# Substitutions in an antibody Fv modelled against a BrnT family toxin

The target was a BrnT family toxin from Betaproteobacteria, or possibly one domain of it.

Target sequence: MHFTCDPNKSRANYFKHGIVLEFAQFLDWTKEVVWQDVRYNYNEVRMSGLVPLEGKLYAVVYVLRAESTRIISLRTANKREVKRYEKNQ

Starting Fv: VH: EVQLQESGTELVKPGASVKISCKASGYTFTSYGIHWVKQRPEQGLEWIGYIDPSNGKIKYNEKFKVKATLTADQSSSTAYMQLNSLTSEDSAVYFCKRWFINRNDEDYWGQGTTLTVSS VL: DIELTQSPSSLSASLGGKVTITCKASQDTKFLIGWYQHKPGKGPRLLIHYTDVLQPGIPSRFRGSGSGRDYSFSISNLEGGDIATYYCLQDLMTLTFGGGTKLEIK

The two are predicted to dock like this:
Amino acid sequence: MHFTCDPNKSRANYFKHGIVLEFAQFLDWTKEVVWQDVRYNYNEVRMSGLVPLEGKLYAVVYVLRAESTRIISLRTANKREVKRYEKNQ
Amino acid sequence: EVQLQESGTELVKPGASVKISCKASGYTFTSYGIHWVKQRPEQGLEWIGYIDPSNGKIKYNEKFKVKATLTADQSSSTAYMQLNSLTSEDSAVYFCKRWFINRNDEDYWGQGTTLTVSS
Amino acid sequence: DIELTQSPSSLSASLGGKVTITCKASQDTKFLIGWYQHKPGKGPRLLIHYTDVLQPGIPSRFRGSGSGRDYSFSISNLEGGDIATYYCLQDLMTLTFGGGTKLEIK
């Protein structure tokens, strides 16, 4: 899986959430719990995923492209999202 | 309070093996990876590898993948590093550290384990 | 694999003075450079992450800057407690350390 991101969004994500978007490539995507984000009409298909790494759970928003996955946002999952992840195991 | 308590000073003979421990307390052991770092006065700090205690996944620095074996025991909240076929080049201080990637997390290190390999 | 070239390897400065340490990366690190303080008998202490973001409890006399491949770390108003070895570090998932800078204060 090939990951891309906007460098300006990566810096914004770091100052907002404490994590650079480039980190998404190291998450364990084989254990993802995912759904399509339909909260708004985005003009593109956005996915929301809960993806673990090293005993932590991350919430990722991304766009599927033909040959890449473009990361939009990345943060540590909150308690409600951890519960959602656990129920889908 | 978060603590990483390492095993004490080790004096061993060349060719032997040693297993260094890193006991975690004050947090959920499986929520953070554990890194291992070698420190020698003239060579500085070198990364050995990491282990994910929740599932046992490991990544080694290629330089150390034959020398070191990382394990973790969830029931005792302890990470281990075994060093094999010891030589004088393995004499060093060895640190465990809790993984730190998120600005909102705190960075924690063990106190270090001094290993001396001599005949 | 990234390499970090840190300079100088040692330096000496006066109390109340200022020092600057540089770290040059073999490729663009995208601001993913941190700075560690290491004193004998203790674990290393993270001072700065992501080029210039101070860790909680670290005084503002410690500063970082840089971009691309070229990064700097400075300590102003030097105190005796600043005697240590300082390392730059790139830590995304794996760790890469610079060669270290031993600071002495007179």

Residues were numbered sequentially along each chain. All structures and effects on binding were computed predictions for the interface, and none was measured.

In the starting model, heavy-chain W99 and I101 lay against target F23, while light-chain L92 and M93 covered target F23 and F26. Light-chain CDR-L2 rested on the target helix bearing R11, Y14 and F15. The heavy chain also made polar contacts with target E54 and K56, and its R103 hydrogen-bonded to the target backbone at F15 and G18.

## 1. Light-chain K30->H and Y50->L

Predicted binding improved, and this variant became the parent sequence. Light-chain K30 had only grazed target E22, whereas histidine hydrogen-bonded to it and packed against target P7. Light-chain L50 gave up the tyrosine's contact with target F15 but kept Y14 and V20, and its backbone bonded to target R11.

Light-chain D52 also gained a salt bridge to target R11, although light-chain L92 and M93 left target F23. The new polar contacts may have outweighed the lost packing, but neither substitution was tested alone.

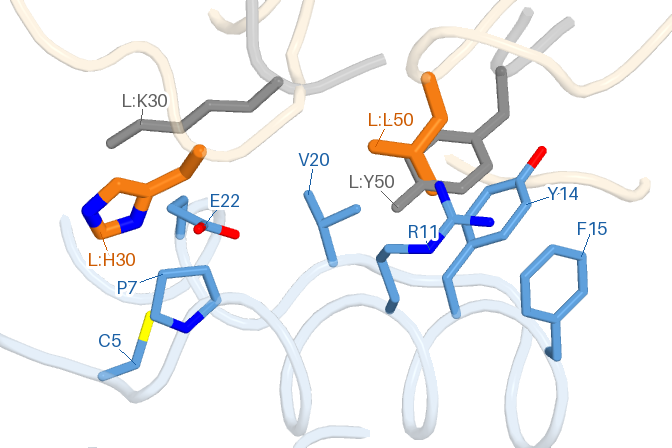
Light-chain K30->H and Y50->L, with old side chains gray and new ones orange, beside target P7, R11, Y14, V20 and E22 in blue. Dashes in these pictures mark polar contacts in a single prediction; only those that persist from model to model count as bonds in the text.

## 2. Heavy-chain W99->M and light-chain M93->P

Predicted affinity was lower, so the parent sequence was kept. Heavy-chain W99 had spanned target F23, L53 and E54, while methionine made only glancing contact. Light-chain P93 still met target F26. Losing the broad indole surface was the likelier cause, though proline could also have constrained CDR-L3.

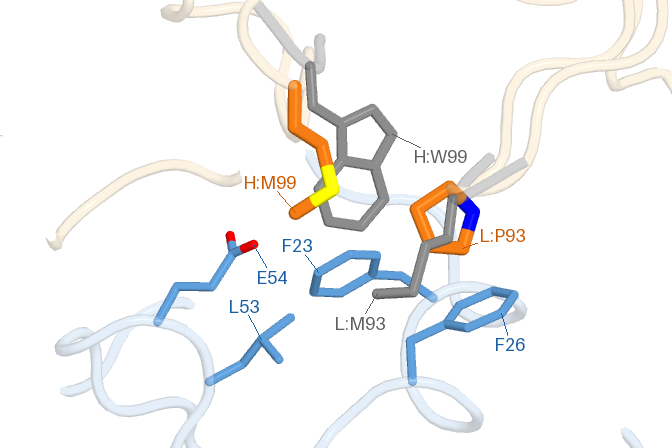
Heavy-chain W99->M and light-chain M93->P near target F23, F26, L53 and E54.

## 3. Light-chain D52->I and L92->Y

This pair gave a large predicted loss and was dropped. Light-chain D52 had formed a salt bridge with target R11, and light-chain L92 had lain against target E22 and F26. The variant could not be placed reliably, leaving its contacts unknown. Isoleucine cannot form that bridge, and tyrosine may have been too bulky.

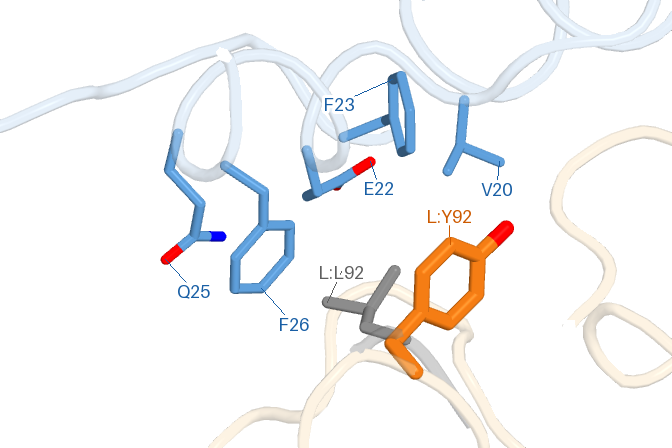
Light-chain L92->Y, with the variant overlaid on the earlier pose, near target E22, F23 and F26.

## 4. Heavy-chain S31->N and light-chain L32->W

Predicted binding was much weaker, and the parent sequence stood. Heavy-chain S31 had only brushed the target, whereas light-chain L32 had sat against target V20 and E22. Crowding by tryptophan was plausible, but no dependable pose emerged to show it.

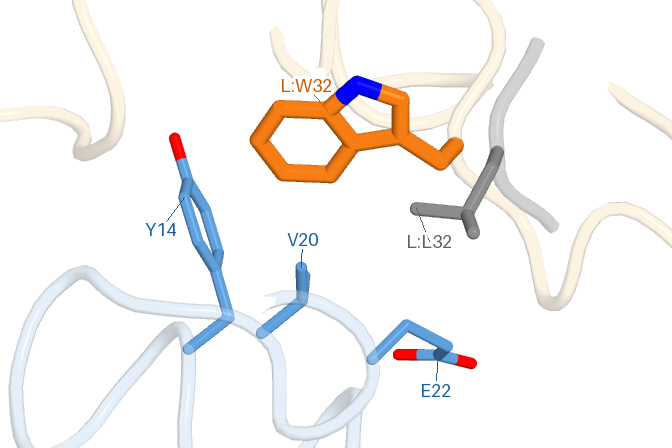
Light-chain L32->W beside target Y14, V20 and E22.

## 5. Heavy-chain F100->R and N102->H

These CDR-H3 substitutions brought a predicted gain, and both entered the parent sequence. Heavy-chain N102 had touched target G18. Histidine kept that contact, reached target I19 and hydrogen-bonded to the backbone of target H17. Heavy-chain R100 skimmed target Y14, where phenylalanine had made no consistent contact. A polar ring seemed well suited to this stretch of target backbone, though its contribution was not isolated.

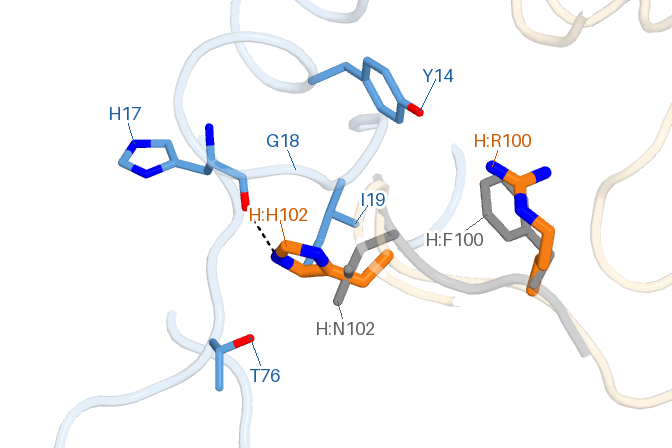
Heavy-chain F100->R and N102->H with target Y14, H17, G18 and I19.

## 6. Heavy-chain G33->S and Y50->K

The pair was predicted to be harmful and was set aside. Target E54 had hydrogen-bonded to the heavy-chain G33 backbone and to heavy-chain Y50. It now had a hydrogen bond from serine and a salt bridge with lysine. However, heavy-chain Y32 lost its bond to target K56, and heavy-chain W99 lost contact with target F26. Those losses may have cost more than the charge pair supplied.

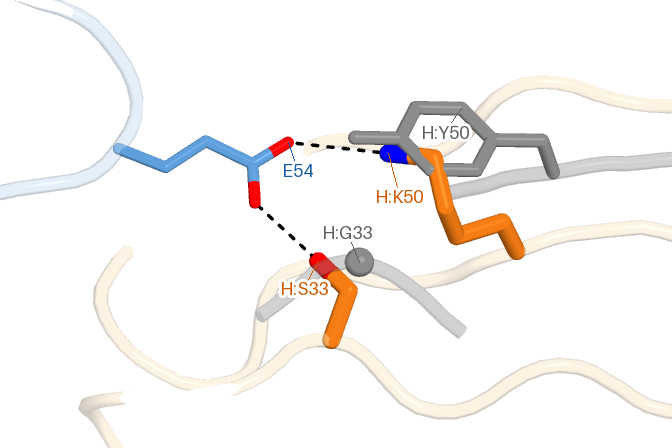
Heavy-chain G33->S and Y50->K around target E54.

## 7. Heavy-chain Y32->W and light-chain F31->L

Predicted binding was reduced, and neither substitution was retained. Heavy-chain W32, lacking the tyrosine hydroxyl, lost the hydrogen bond to target K56. Light-chain F31 had covered target P7 and R11, but the smaller leucine scarcely reached R11. Heavy-chain W99 also came off target F26. Either substitution could have been responsible.

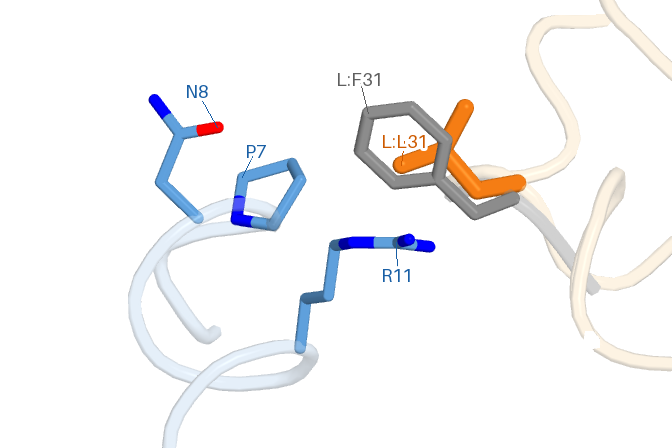
Light-chain F31->L next to target P7, N8 and R11.

## 8. Heavy-chain D52->N and light-chain M93->L

Predicted binding was essentially unchanged, so the parent sequence stayed. Heavy-chain N52 still lay against target E54, without the aspartate's like charge. Light-chain L93 contacted target F26 as methionine had. Removing the apparent repulsion brought no evident benefit in this pairing.

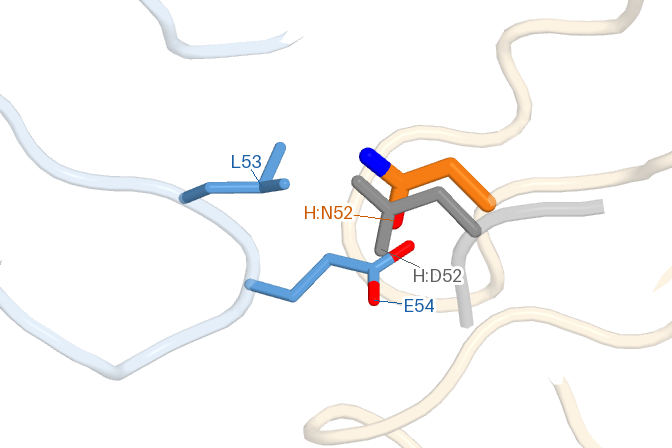
Heavy-chain D52->N beside target L53 and E54.

## 9. Heavy-chain I101->H and light-chain L50->V

The result was a predicted loss, and the variant was discarded. Heavy-chain H101 met target F23 as isoleucine had, though a more polar ring may have suited that hydrophobic partner less. The shorter light-chain V50 kept the contacts with target R11 and Y14 but no longer reached V20, offering a second explanation.

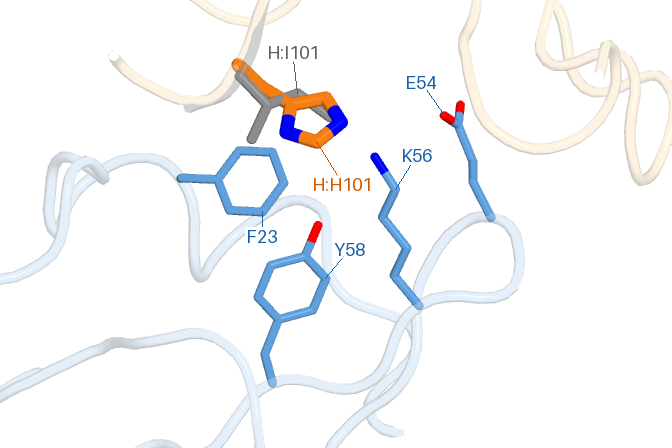
Heavy-chain I101->H among target F23, E54, K56 and Y58.

## 10. Heavy-chain D52->G and light-chain D91->G

Predicted affinity was higher, making this the new parent sequence. Heavy-chain G52 removed a carboxylate beside target E54 and hardly touched that residue. Target E54 exchanged its bonds to heavy-chain G33 and Y50 for one to the heavy-chain S54 backbone. Light-chain position 91 had no consistent target contact before or after.

Elsewhere, heavy-chain R100 gained a hydrogen bond to target Y14, and light-chain L92 reached target V20. Given variant 8, charge relief at heavy-chain 52 seemed insufficient on its own. One or both glycines may have let the loops settle differently.

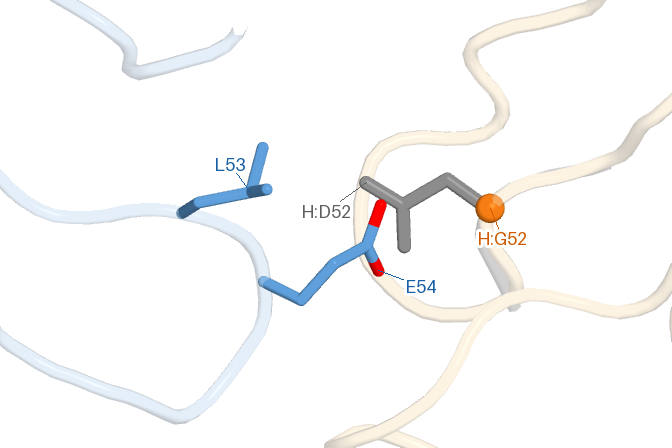
Heavy-chain D52->G near target L53 and E54.

## 11. Heavy-chain S31->R and K57->R

Predicted affinity stayed about level, and the parent sequence was retained. Heavy-chain R31 kept the serine's contact with target K56 and added a hydrogen bond to the target G55 backbone. Heavy-chain R57 bonded to the backbone of target F26, a residue lysine had only grazed. The cost of ordering and desolvating long side chains may have offset these bonds.

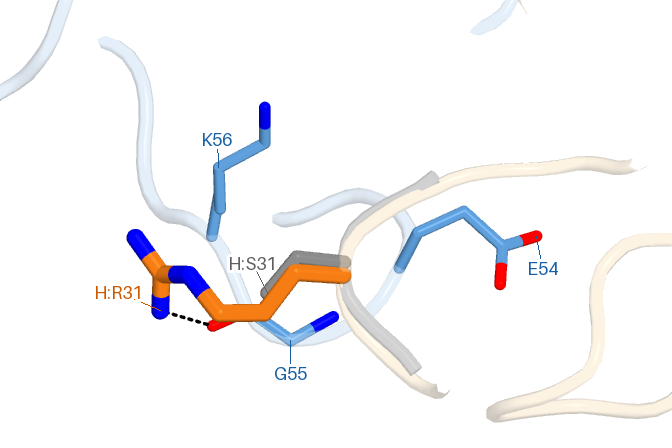
Heavy-chain S31->R alongside target E54, G55 and K56.

## 12. Heavy-chain I34->M and K57->R

This pair was predicted to be harmless but no help, and was not adopted. Neither residue at heavy-chain 34 engaged the target consistently. Heavy-chain R57 again bonded to the target F26 backbone, suggesting that this extra bond was reproducible but worth little.

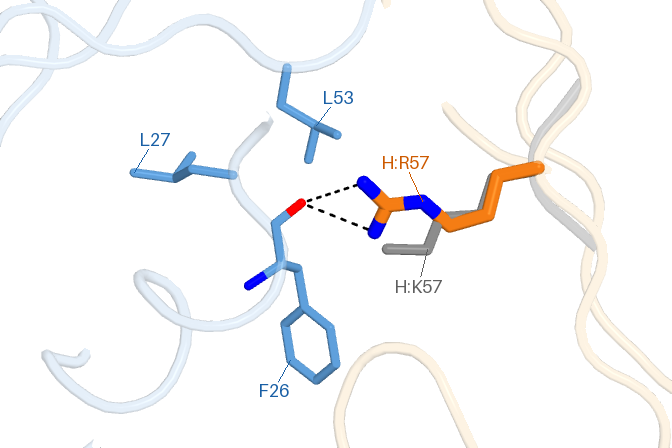
Heavy-chain K57->R near target F26, L27 and L53.

## 13. Heavy-chain S31->R and Y32->H

Predicted binding was about the same, leaving the parent sequence in place. Heavy-chain R31 bonded to the target G55 backbone but brought positive charge near target K56. Heavy-chain H32 lost the tyrosine's hydrogen bond to that lysine, and heavy-chain R103 lost its bond to the target F15 backbone. The contacts did not explain why these losses were tolerated.

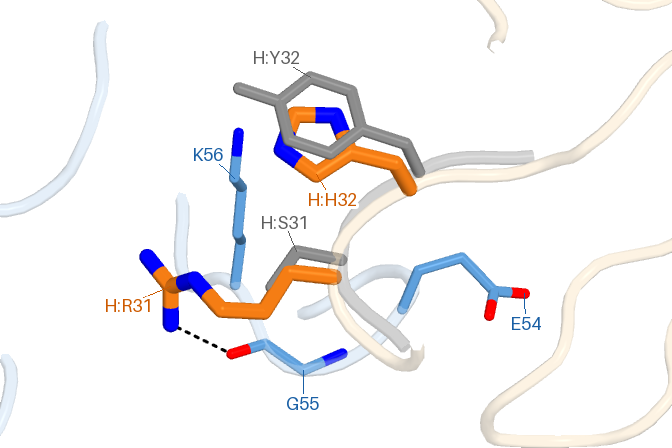
Heavy-chain S31->R and Y32->H with target E54, G55 and K56.

## 14. Light-chain L50->Y and T51->S

There was no clear predicted gain or loss, and the parent sequence was kept. The restored light-chain Y50 retained target Y14 and V20 and added packing against R11 and F15. Light-chain S51 lost a marginal contact with target R11, and heavy-chain R103 again lost its bond to target F15. Tyrosine and leucine thus appeared comparable, hinting that light-chain K30->H had mattered more in variant 1.

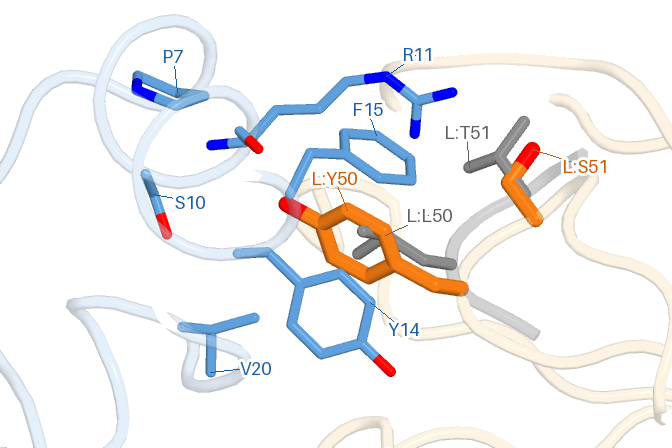
Light-chain L50->Y and T51->S beside target R11, Y14, F15 and V20.

## 15. Heavy-chain G52->N and light-chain L50->D

Predicted affinity was far lower, and the variant was rejected. The Fv adopted a different pose, with heavy-chain N52 meeting target Q25 and F26 instead of E54. Light-chain D50 hydrogen-bonded to target Y14 but lost the leucine's contacts with target R11 and V20. Heavy-chain N52 had been tolerated in variant 8, on an earlier parent sequence, so placing a charge on the hydrophobic patch was the likelier cause.

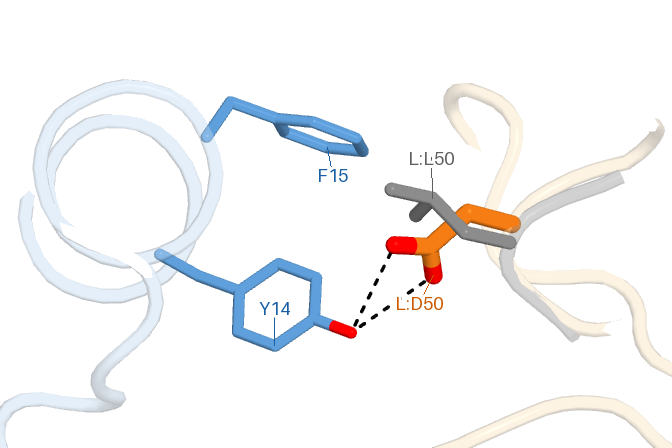
Light-chain L50->D near target Y14 and F15, with the old binder overlaid on the new pose.

## The final design and what the predictions favored

Variant 10 was the best design, with much stronger predicted binding than the start and a confidently modelled interface. It carried heavy-chain D52->G, F100->R and N102->H, and light-chain K30->H, Y50->L and D91->G.

Final Fv: VH: EVQLQESGTELVKPGASVKISCKASGYTFTSYGIHWVKQRPEQGLEWIGYIGPSNGKIKYNEKFKVKATLTADQSSSTAYMQLNSLTSEDSAVYFCKRWRIHRNDEDYWGQGTTLTVSS VL: DIELTQSPSSLSASLGGKVTITCKASQDTHFLIGWYQHKPGKGPRLLIHLTDVLQPGIPSRFRGSGSGRDYSFSISNLEGGDIATYYCLQGLMTLTFGGGTKLEIK

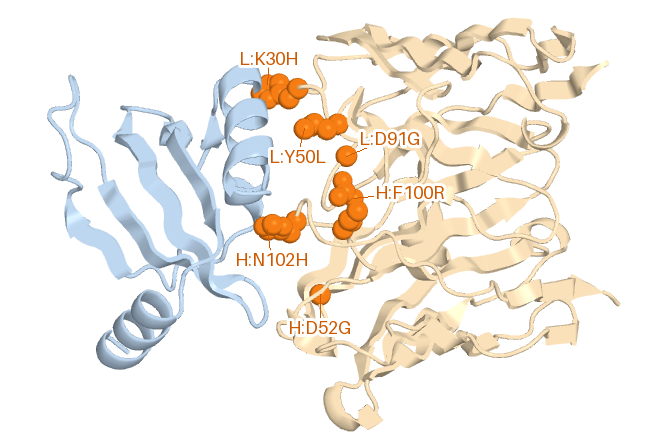
The final complex, with the target pale blue, the binder pale orange and side chains that differ from the start as orange spheres.

The predictions favored hydrophobic cover for target F23 and F26, with a broad aromatic at heavy-chain 99 and nonpolar side chains at heavy-chain 101 and light-chain 92 and 93. They also favored an aromatic at light-chain 31 and an uncharged residue at light-chain 50 long enough to reach target V20, either leucine or tyrosine.

Around this core, the preferred polar pairs were light-chain H30 with target E22, light-chain D52 with target R11, heavy-chain R100 with target Y14, and heavy-chain H102 and R103 with the target backbone around G18. Glycines at heavy-chain 52 and light-chain 91 were favored together.

Since substitutions came in pairs, the cautions remained inferences. The predictions argued against bulky aromatics at light-chain 32 and 92, a carboxylate at light-chain 50, and removing the acid at light-chain 52. Extra arginine hydrogen bonds brought no predicted gain, and a salt bridge to target E54 did not compensate for disturbed neighboring contacts.